Shaping a nanobody against an Hpt domain surface

How can a binder cover exposed hydrophobic side chains while also satisfying the charged and polar groups among them? That is the problem posed by this mostly helical site on an Hpt domain-containing protein from Nocardioides, where leucines, isoleucine and methionine lie beside acidic, basic and hydroxyl-bearing residues. All structures and binding outcomes here are computed, not measured.

The target sequence is: MEAVDRAVLERLADELGDHEAVVEIVRGYLDLLPSRLDELDIDPATETGDEATRPRRLAAHTLKSGAMLLGASALAGAAEQVEHGGGSVEAVRVEARSAARDWRRWLANALARNPRHQ

The starting binder, a nanobody, is: QVQLQESGGGLVQPGGSLRLSCAASGSTGIIYMMGWYRQAPGKQREQVATIILPDYIKYADSVKGRFTISRDNAKNTVYLQMNSLKPEDTAVYYCNAREIDLGLTYSSSWGQGTQVTVSS

A model of the two together, with the target as the first chain:
């Protein structure tokens, strides 16, 4: 069962007219993923109300948006739940690990298809 | 749906600087790409600088090292800092934003353009 829909990545490549751009976007998202996940763990215990949860909601929104663009619908769904005050951060981490595995696999295949020596 | 408000153009001497701004409003989806294109008289519109989520940046070769694009995520606003301007940079500069909506339909919007003139 794949966490990343390759068809979404190929459609983005078509929209951009540039497959290498998608490679770099995926790589950039992966590079930032650990810090984005850490932002979800910010404890609001010392503050109350909407401001206490705003950093978590913004981090969840950012994860959701990138996940949608890059074909990781389960990750996007988990992040959306956290954005709206439900779900769990652990559920987001589980889906992020699965998506990261599939994105790394996709990157490896994409680089093998278009080596610099051609 | 996305509406773009550009500002910051003008007349400047060679070697001078300008900063362009473009603010996006009216999005009903995800603005995954914002950036700047330019069109000189008698030429085709060409890409200058773009940002794609989360932070992938692409510059035209002719502006690398002189132009810097940045984004204020809280305001859906993109800026183009243009340094060491040359007469060849004279053009109308257009902001572009690309959106994907919740139904996964892609769309593109353009600003009205702002004139940049580099002349001694």
């Amino acid at each position: 069962m794949e966490a990343v829909d390759r068809a979404v990545l190929e459609r983005l490549a078509d929209e951009l007219g540039d497959h290498e751009a998608v490679v770099e976007i995926v790589r950039g998202y992966l590079d930032l993923l650990p810090s984005r996940l850490d932002e979800l763990d910010i404890d609001p215990a010392t503050e109350t109300g909407d401001e206490a949860t705003r950093p978590r909601r913004l981090a969840a929104h950012t994860l959701k948006s990138g996940a949608m663009l890059l074909g990781a619908s389960a990750l996007a769904g988990a992040a959306e739940q956290v954005e709206h005050g439900g779900g769990s951060v652990e559920a987001v981490r589980v889906e992020a690990r699965s998506a990261a595995r599939d994105w790394r696999r996709w990157l490896a295949n994409a680089l093998a298809r278009n080596p610099r020596h051609q | 749906q996305v509406q773009l408000q550009e500002s910051g153009g003008g007349l400047v001497q060679p070697g001078g600087s300008l900063r362009l701004s473009c603010a996006a409003s009216g999005s009903t989806g995800i603005i995954y790409m914002m950036g700047w294109y330019r069109q000189a008289p008698g030429k085709q519109r060409e890409q200058v600088a773009t940002i794609i989520l989360p932070d992938y940046i692409k510059y035209a070769d002719s502006v690398k090292g002189r132009f810097t694009i940045s984004r204020d995520n809280a305001k859906n606003t993109v800026y183009l800092q243009m340094n060491s301007l040359k007469p060849e940079d004279t053009a109308v500069y257009y902001c572009n934003a690309r959106e994907i909506d919740l139904g996964l339909t892609y769309s593109s919007s353009w600003g009205q353009g702002t004139q940049v003139t580099v002349s001694s």

Numbering runs sequentially along each chain, with no antibody scheme, and CDR1, CDR2 and CDR3 are the nanobody's binding loops. Each round makes substitutions in the best binder so far, called the reference, and is judged against it.

Where does R98V land relative to the reference, given that Arg98 in CDR3 only grazes the target's Glu15 and Leu16? It is predicted to fall below it, and the starting design stays. The variant cannot be placed reliably on the target, so its contacts are unknown. Even a loosely placed positive charge may be useful near that glutamate.

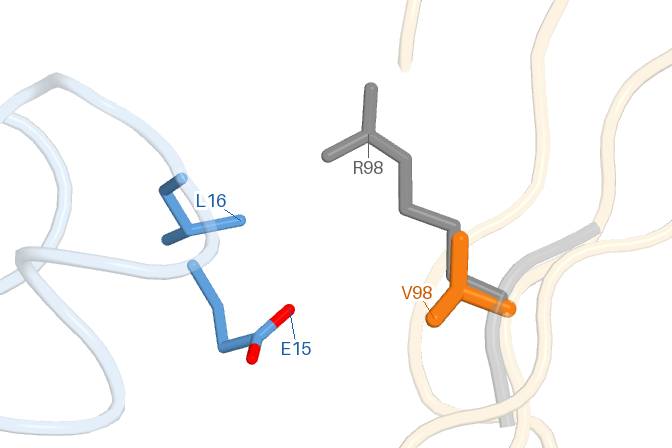
R98V is laid onto the reference pose, with the old side chain in gray, the new one in orange and target residues Glu15 and Leu16 in blue. Here and below, any dashes link polar atoms that lie close in one sampled model; only those that persist from model to model count as bonds in the text.

Could Y56R boost affinity, when Tyr56 in CDR2 lies against the target's Ala21, Glu24 and Ile25 and hydrogen bonds to that glutamate? No, binding is predicted to weaken, and tyrosine stays. No dependable pose emerges. Arginine could in principle pair with the glutamate, but it probably covers this stretch of helix less well than a flat ring does.

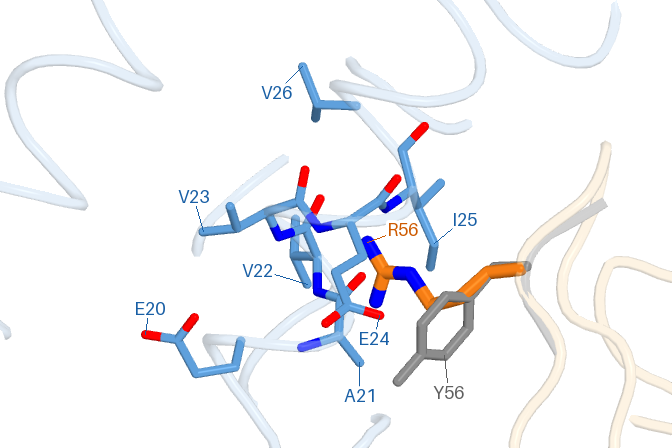
Y56R is laid onto the reference pose beside target residues Glu20 through Val26.

Is L53Q a gain, a loss or neutral, with Leu53 in CDR2 just brushing the target's Ile25 and Leu69? It is neutral in the prediction, so leucine stays. Glutamine brushes the same residues, which suggests that such light contact tolerates a polar side chain of similar size.

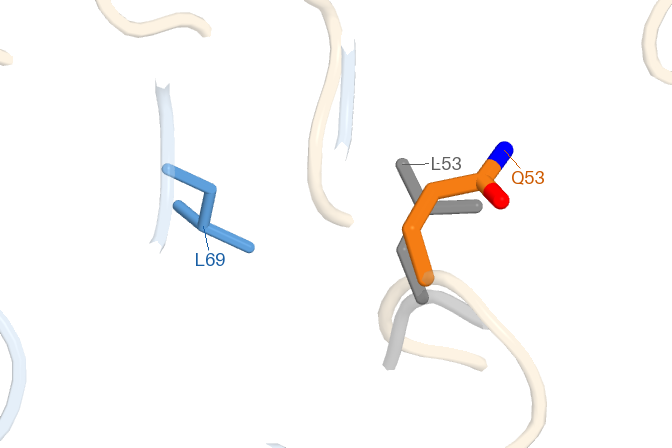
L53Q is shown beside target residue Leu69.

Where does Y32R land, replacing a CDR1 tyrosine that rests on the target's Leu69? Its predicted binding is far below the reference's, and it is dropped. The variant has no reliable placement. A charged group is plausibly a poor replacement for an aromatic ring against leucine, since it must shed water with little in return.

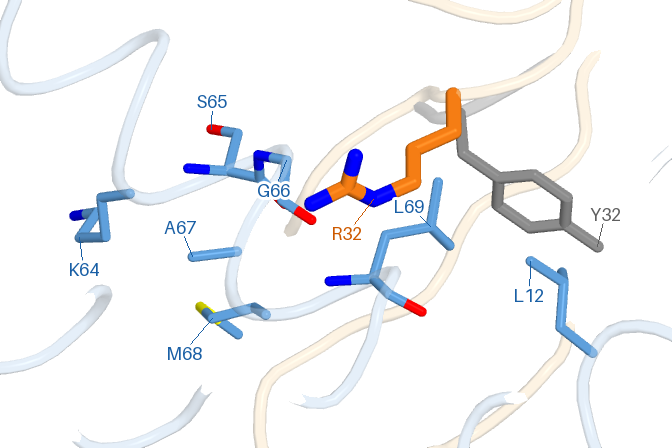
Y32R is laid onto the reference pose near target residues Leu12 and Lys64 through Leu69.

Could Y32A+Y56M strengthen binding, changing both the tyrosine on the target's Leu69 and the one on its Ala21, Glu24 and Ile25? No, the pair is expected to reduce binding and is not kept. The bound arrangement is uncertain. Lost aromatic packing is a reasonable explanation, but this round cannot divide the cost between the substitutions.

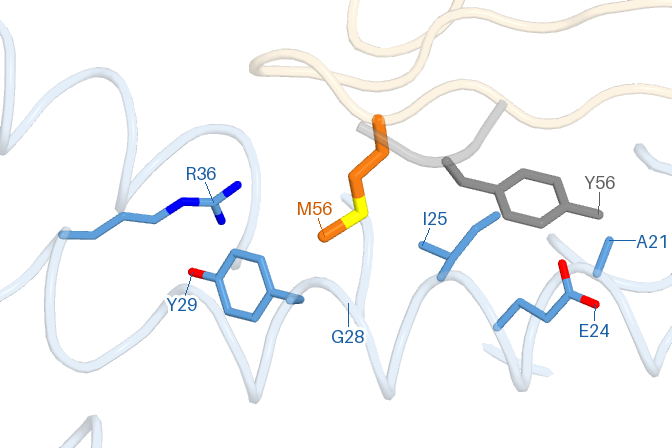
Y56M, from Y32A+Y56M, is shown with target residues including Ala21, Glu24 and Ile25.

Is Y56M alone a gain, a loss or neutral, as it removes the ring from the target's Ala21, Glu24 and Ile25? It is a predicted loss, again without a trustworthy pose, and the reference stands. This substitution is therefore unfavorable even with the binder's Tyr32 intact. Methionine is hydrophobic, but it may lack the shape or the hydroxyl that suits this patch.

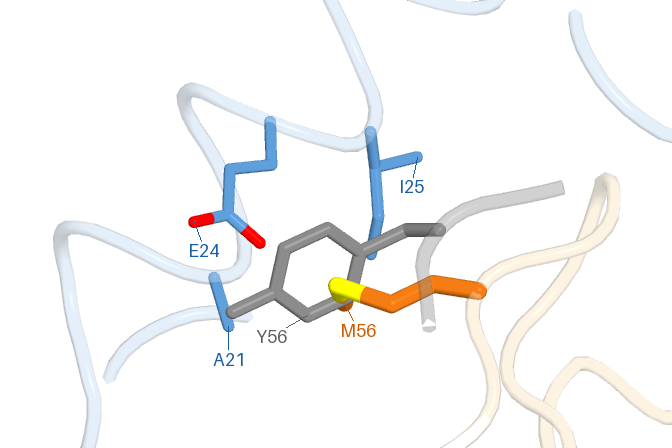
Y56M is shown with target residues Ala21, Glu24 and Ile25.

Where does the CDR3 pair L104D+Y106A land, when Leu104 leans on the target's Arg11 and Tyr106 covers its Arg11, Leu12 and Glu15? It is computed to fall below the reference and is set aside. Its contacts cannot be read with confidence. Removing two large side chains may cost more packing than a new charge repays, although neither substitution is tested alone.

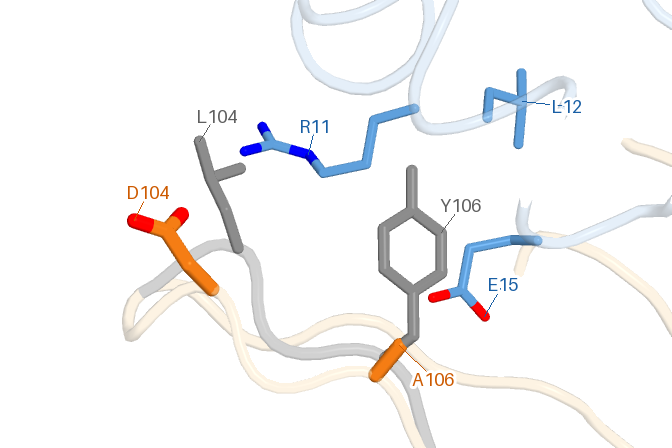
L104D+Y106A is laid onto the reference pose near target residues Arg11, Leu12 and Glu15.

Could Y106R raise affinity, replacing that same tyrosine over the target's Arg11, Leu12 and Glu15? Yes, binding is predicted to improve, and this variant becomes the reference. Arg106 forms a salt bridge with the target's Glu15, which apparently outweighs the like charge of its nearby Arg11. The wider interface shifts too. The binder's Tyr32 gains a hydrogen bond to the same glutamate, and its Ile100 and Leu104 settle on the target's Met68, while its Pro54 leaves the target's Leu32.

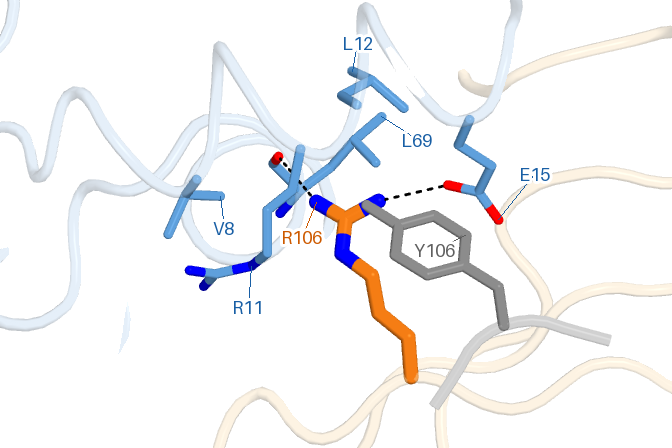
Y106R is shown with target residues Val8, Arg11, Leu12, Glu15 and Leu69.

Is P54E a gain, a loss or neutral, now that Pro54 in CDR2 has no lasting contact with the target? It is a predicted gain and is carried forward. Glu54 makes a salt bridge with the target's Arg36 and rests against its Thr62, while the binder's Leu53 comes to lie on the target's Gly66 and Leu69. The charge pair probably helps, and removing proline may also let the loop adjust.

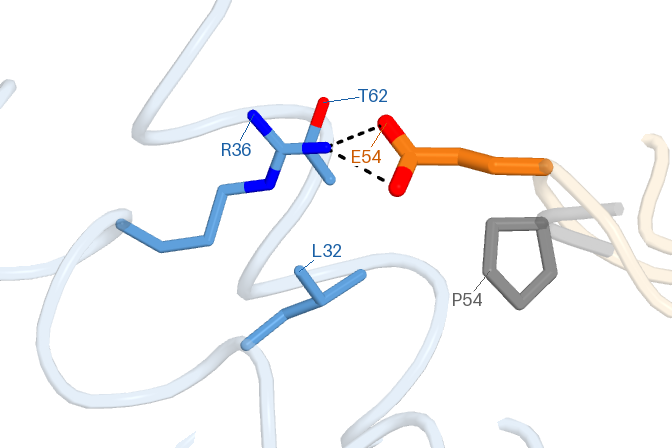
P54E is shown with target residues Leu32, Arg36 and Thr62.

Where does R106N land, exchanging the CDR3 arginine that pairs with the target's Glu15? It is modelled far below the reference, so arginine stays. Asn106 still touches and hydrogen bonds to the glutamate, but the binder's Tyr32 loses its packing there and its Arg98 loses a salt bridge to it. A neutral hydrogen bond seems unable to hold this cluster together as the longer, charged side chain does.

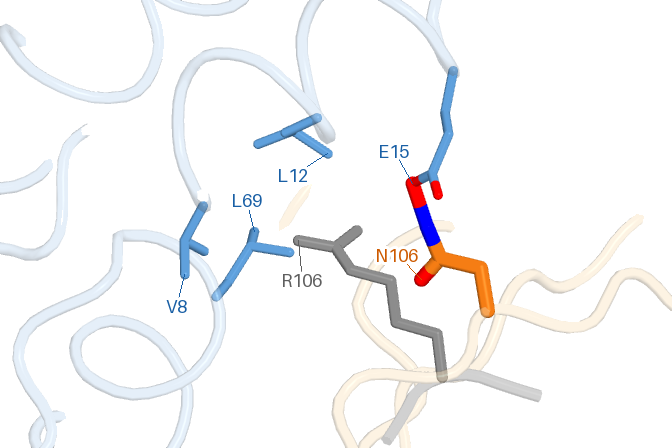
R106N is shown with target residues Val8, Leu12, Glu15 and Leu69.

Could I30F tighten binding, where Ile30 in CDR1 sits against the target's Lys64, Ser65 and Met68? No, predicted binding falls, and the reference is unchanged. Phe30 keeps only the serine contact, although the binder's Arg106 picks up the target's Leu12. The rigid ring may be too bulky to lie along this helix.

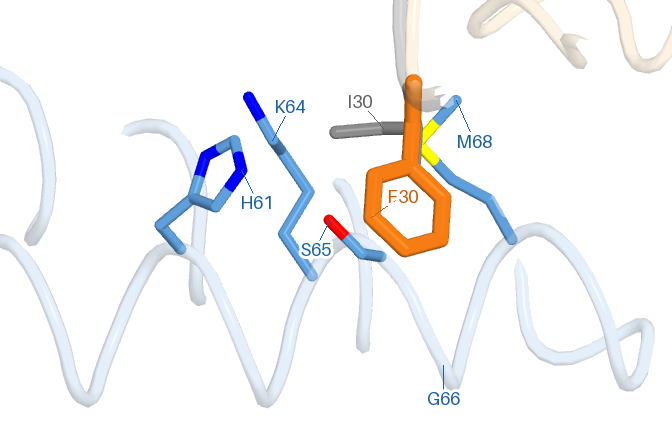
I30F is shown with target residues His61, Lys64, Ser65, Gly66 and Met68.

Is K58Y a gain, a loss or neutral, given that Lys58 in CDR2, initially salt bridged to the target's loop residue Asp18, now only skims it? It is a large predicted loss, and lysine stays. Tyr58 finds no stable partner, and the binder's Leu53 slips off the target's Gly66. Attraction to the aspartate may still matter, but these contacts do not explain so large an effect.

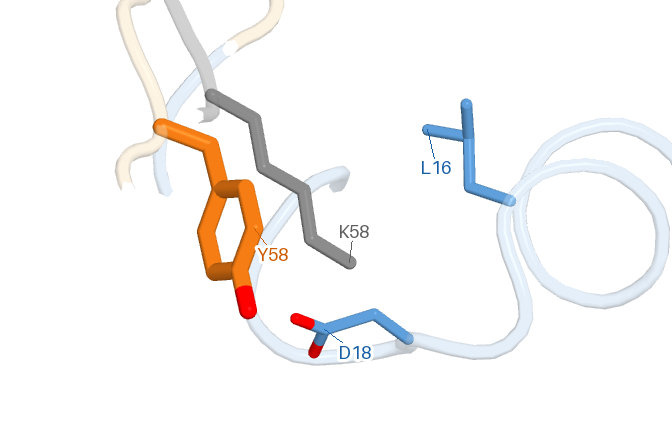
K58Y is shown with target residues Leu16 and Asp18.

Where does Y56V land, putting a small branched side chain in place of the CDR2 ring on the target's Ala21, Glu24 and Ile25? The prediction puts it far below the reference, and it is discarded. No convincing pose is found. Valine is probably too short to span the surface that tyrosine covers.

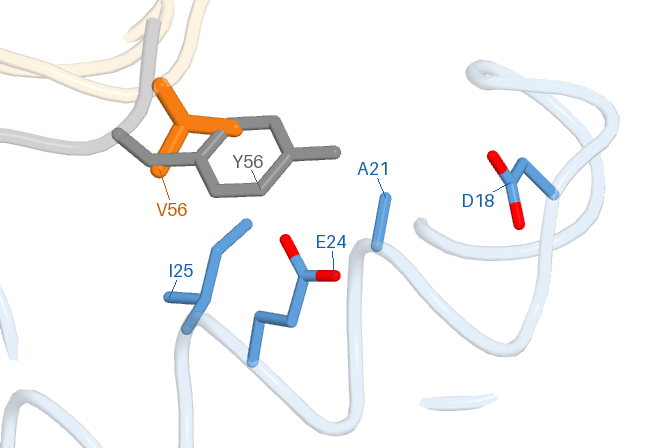
Y56V is shown with target residues Asp18, Ala21, Glu24 and Ile25.

Could Y56I boost affinity, replacing the same ring on the same patch with a slightly longer branched side chain? No, binding is expected to drop sharply, and tyrosine is retained. The placement is again unresolved. With arginine, methionine, valine and isoleucine all faring worse, neither length nor hydrophobicity alone appears to replace tyrosine's broad face and polar tip.

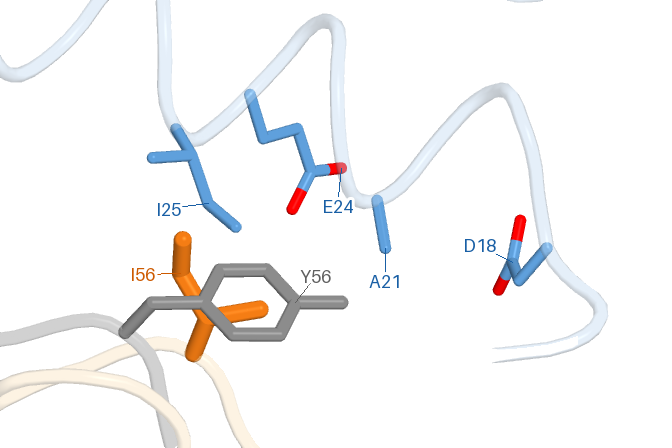
Y56I is shown with target residues Asp18, Ala21, Glu24 and Ile25.

Is I30N a gain, a loss or neutral, swapping the CDR1 isoleucine on the target's Lys64, Ser65 and Met68 for an amide? It is a computed gain and becomes the reference. Asn30 stays against the serine and methionine and adds a hydrogen bond to the serine, while the binder's Glu54 gains contact with the target's Leu32. A compact polar group seems to suit this partly polar spot better than isoleucine or phenylalanine.

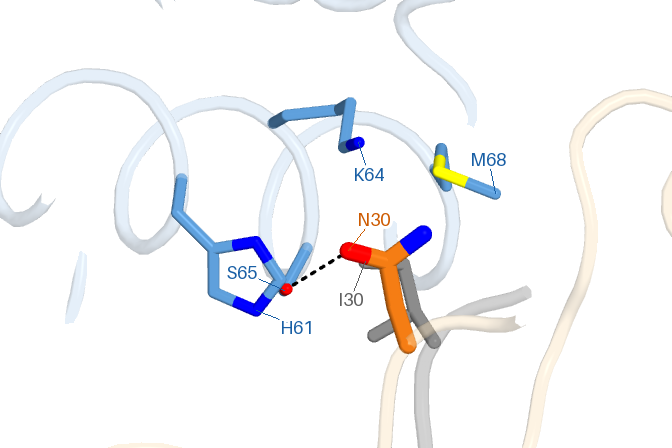
I30N is shown with target residues His61, Lys64, Ser65 and Met68.

Where does D55N+D101F land, when Asp55 in CDR2 just reaches the target's Gly28 and Leu32, and Asp101 in CDR3 just reaches its Met68? It is predicted to rise above the reference, and both substitutions are kept. The new residues make the same faint contacts, which leaves the gain unexplained. Removing negative charge near nonpolar surface may help, but neither substitution can be credited alone.

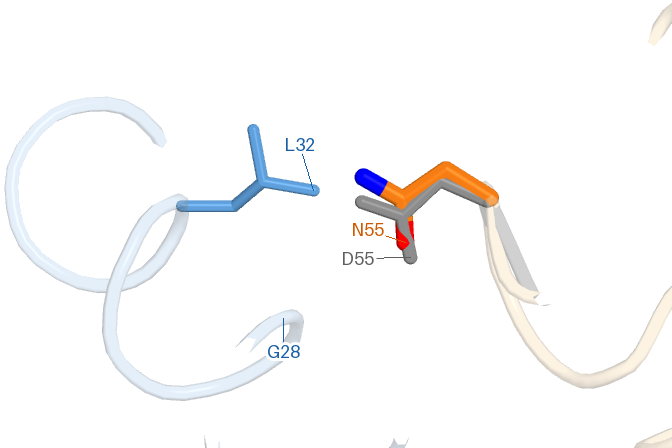
D55N, from D55N+D101F, is shown with target residues Gly28 and Leu32.

Could E54R+I100Y strengthen binding, given that Glu54 in CDR2 pairs with the target's Arg36 and touches its Leu32 and Thr62, while Ile100 in CDR3 covers its Met68 and Leu69? No, predicted binding is much weaker, and both are dropped. The variant has no dependable pose. Arginine facing arginine could be repulsive, and tyrosine could crowd the hydrophobic patch, but these effects are not separated.

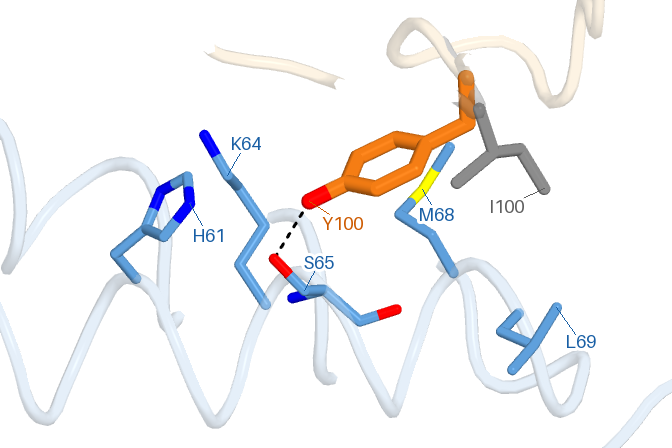
I100Y, from E54R+I100Y, is shown with target residues His61, Lys64, Ser65, Met68 and Leu69.

Is L104G a gain, a loss or neutral, with Leu104 in CDR3 now only glancing off the target's Val8, Arg11 and Met68? It is a predicted gain and is adopted. Gly104 makes no persistent contact, but the binder's Asn30 gains a hydrogen bond to the backbone of the target's His61. The benefit looks indirect, perhaps because a smaller, more flexible residue lets the binder seat differently.

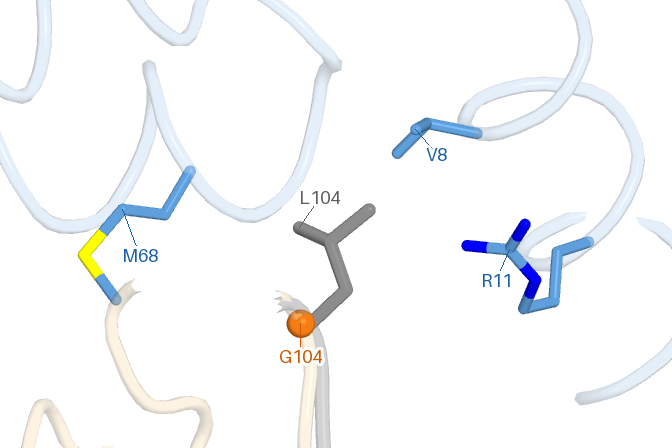
L104G is shown with target residues Val8, Arg11 and Met68.

Where does L53G land, with Leu53 in CDR2 now lying on the target's Ser65, Gly66 and Leu69? It is predicted to fall far below the reference, so leucine stays. Gly53 scarcely reaches the target's Leu69, and the binder's Asn30 loses its hydrogen bonds to the target's His61, including the one to the backbone. Since glutamine is tolerated here in the starting design, filling the space may matter more than strict hydrophobicity.

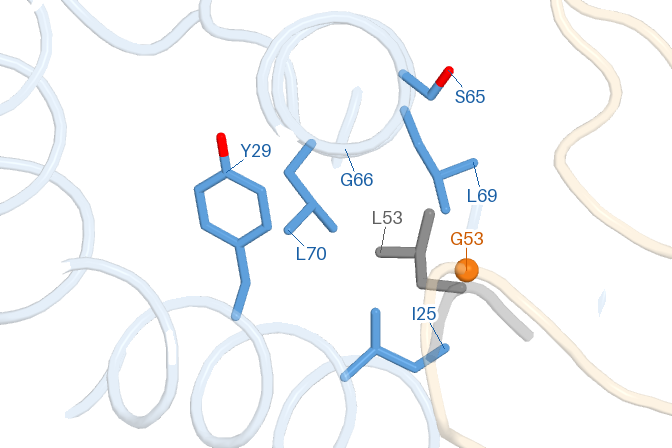
L53G is shown with target residues Ile25, Tyr29, Ser65, Gly66, Leu69 and Leu70.

Which design comes out best overall? It carries I30N+P54E+D55N+D101F+L104G+Y106R, has a confidently modelled interface, and is predicted to bind far better than the start.

Its sequence is: QVQLQESGGGLVQPGGSLRLSCAASGSTGNIYMMGWYRQAPGKQREQVATIILENYIKYADSVKGRFTISRDNAKNTVYLQMNSLKPEDTAVYYCNAREIFLGGTRSSSWGQGTQVTVSS

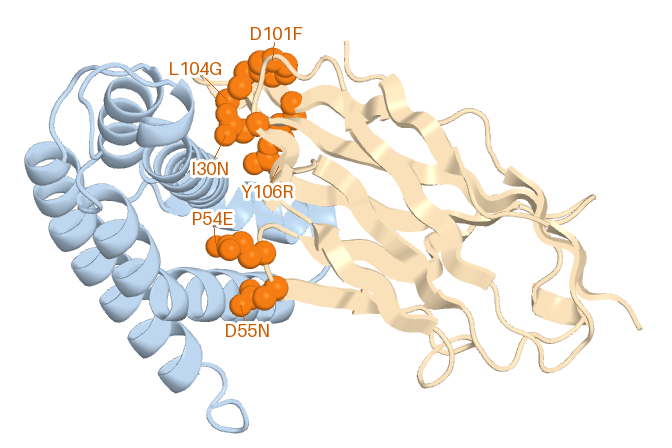
The whole final complex is shown with the target in pale blue, the binder in pale orange and the side chains that differ from the start as orange spheres.

What does this target want from a binder? The predictions favor hydrophobic cover combined with matched charges. Ile52 and Tyr56 in CDR2 cover the target's Ile25 and its neighbors, while the binder's Tyr32, Leu53, Ile100 and Leu102 share the patch around the target's Met68 and Leu69. The target's Glu15 is met by the binder's Arg98 and Arg106 and a hydrogen bond from its Tyr32, and the target's Arg36 by a glutamate at binder position 54. A small amide at binder position 30 suits the target's His61, Lys64 and Ser65. At the binder's margins, the predictions favor glycine at 104 and the joint replacement of the aspartates at 55 and 101.

They disfavor giving up the binder's positive charges at 58, 98 and 106, putting arginine at 32 or a bulky ring at 30, trading tyrosine at 56 for any of the nonaromatic side chains tried, and removing the side chain at 53.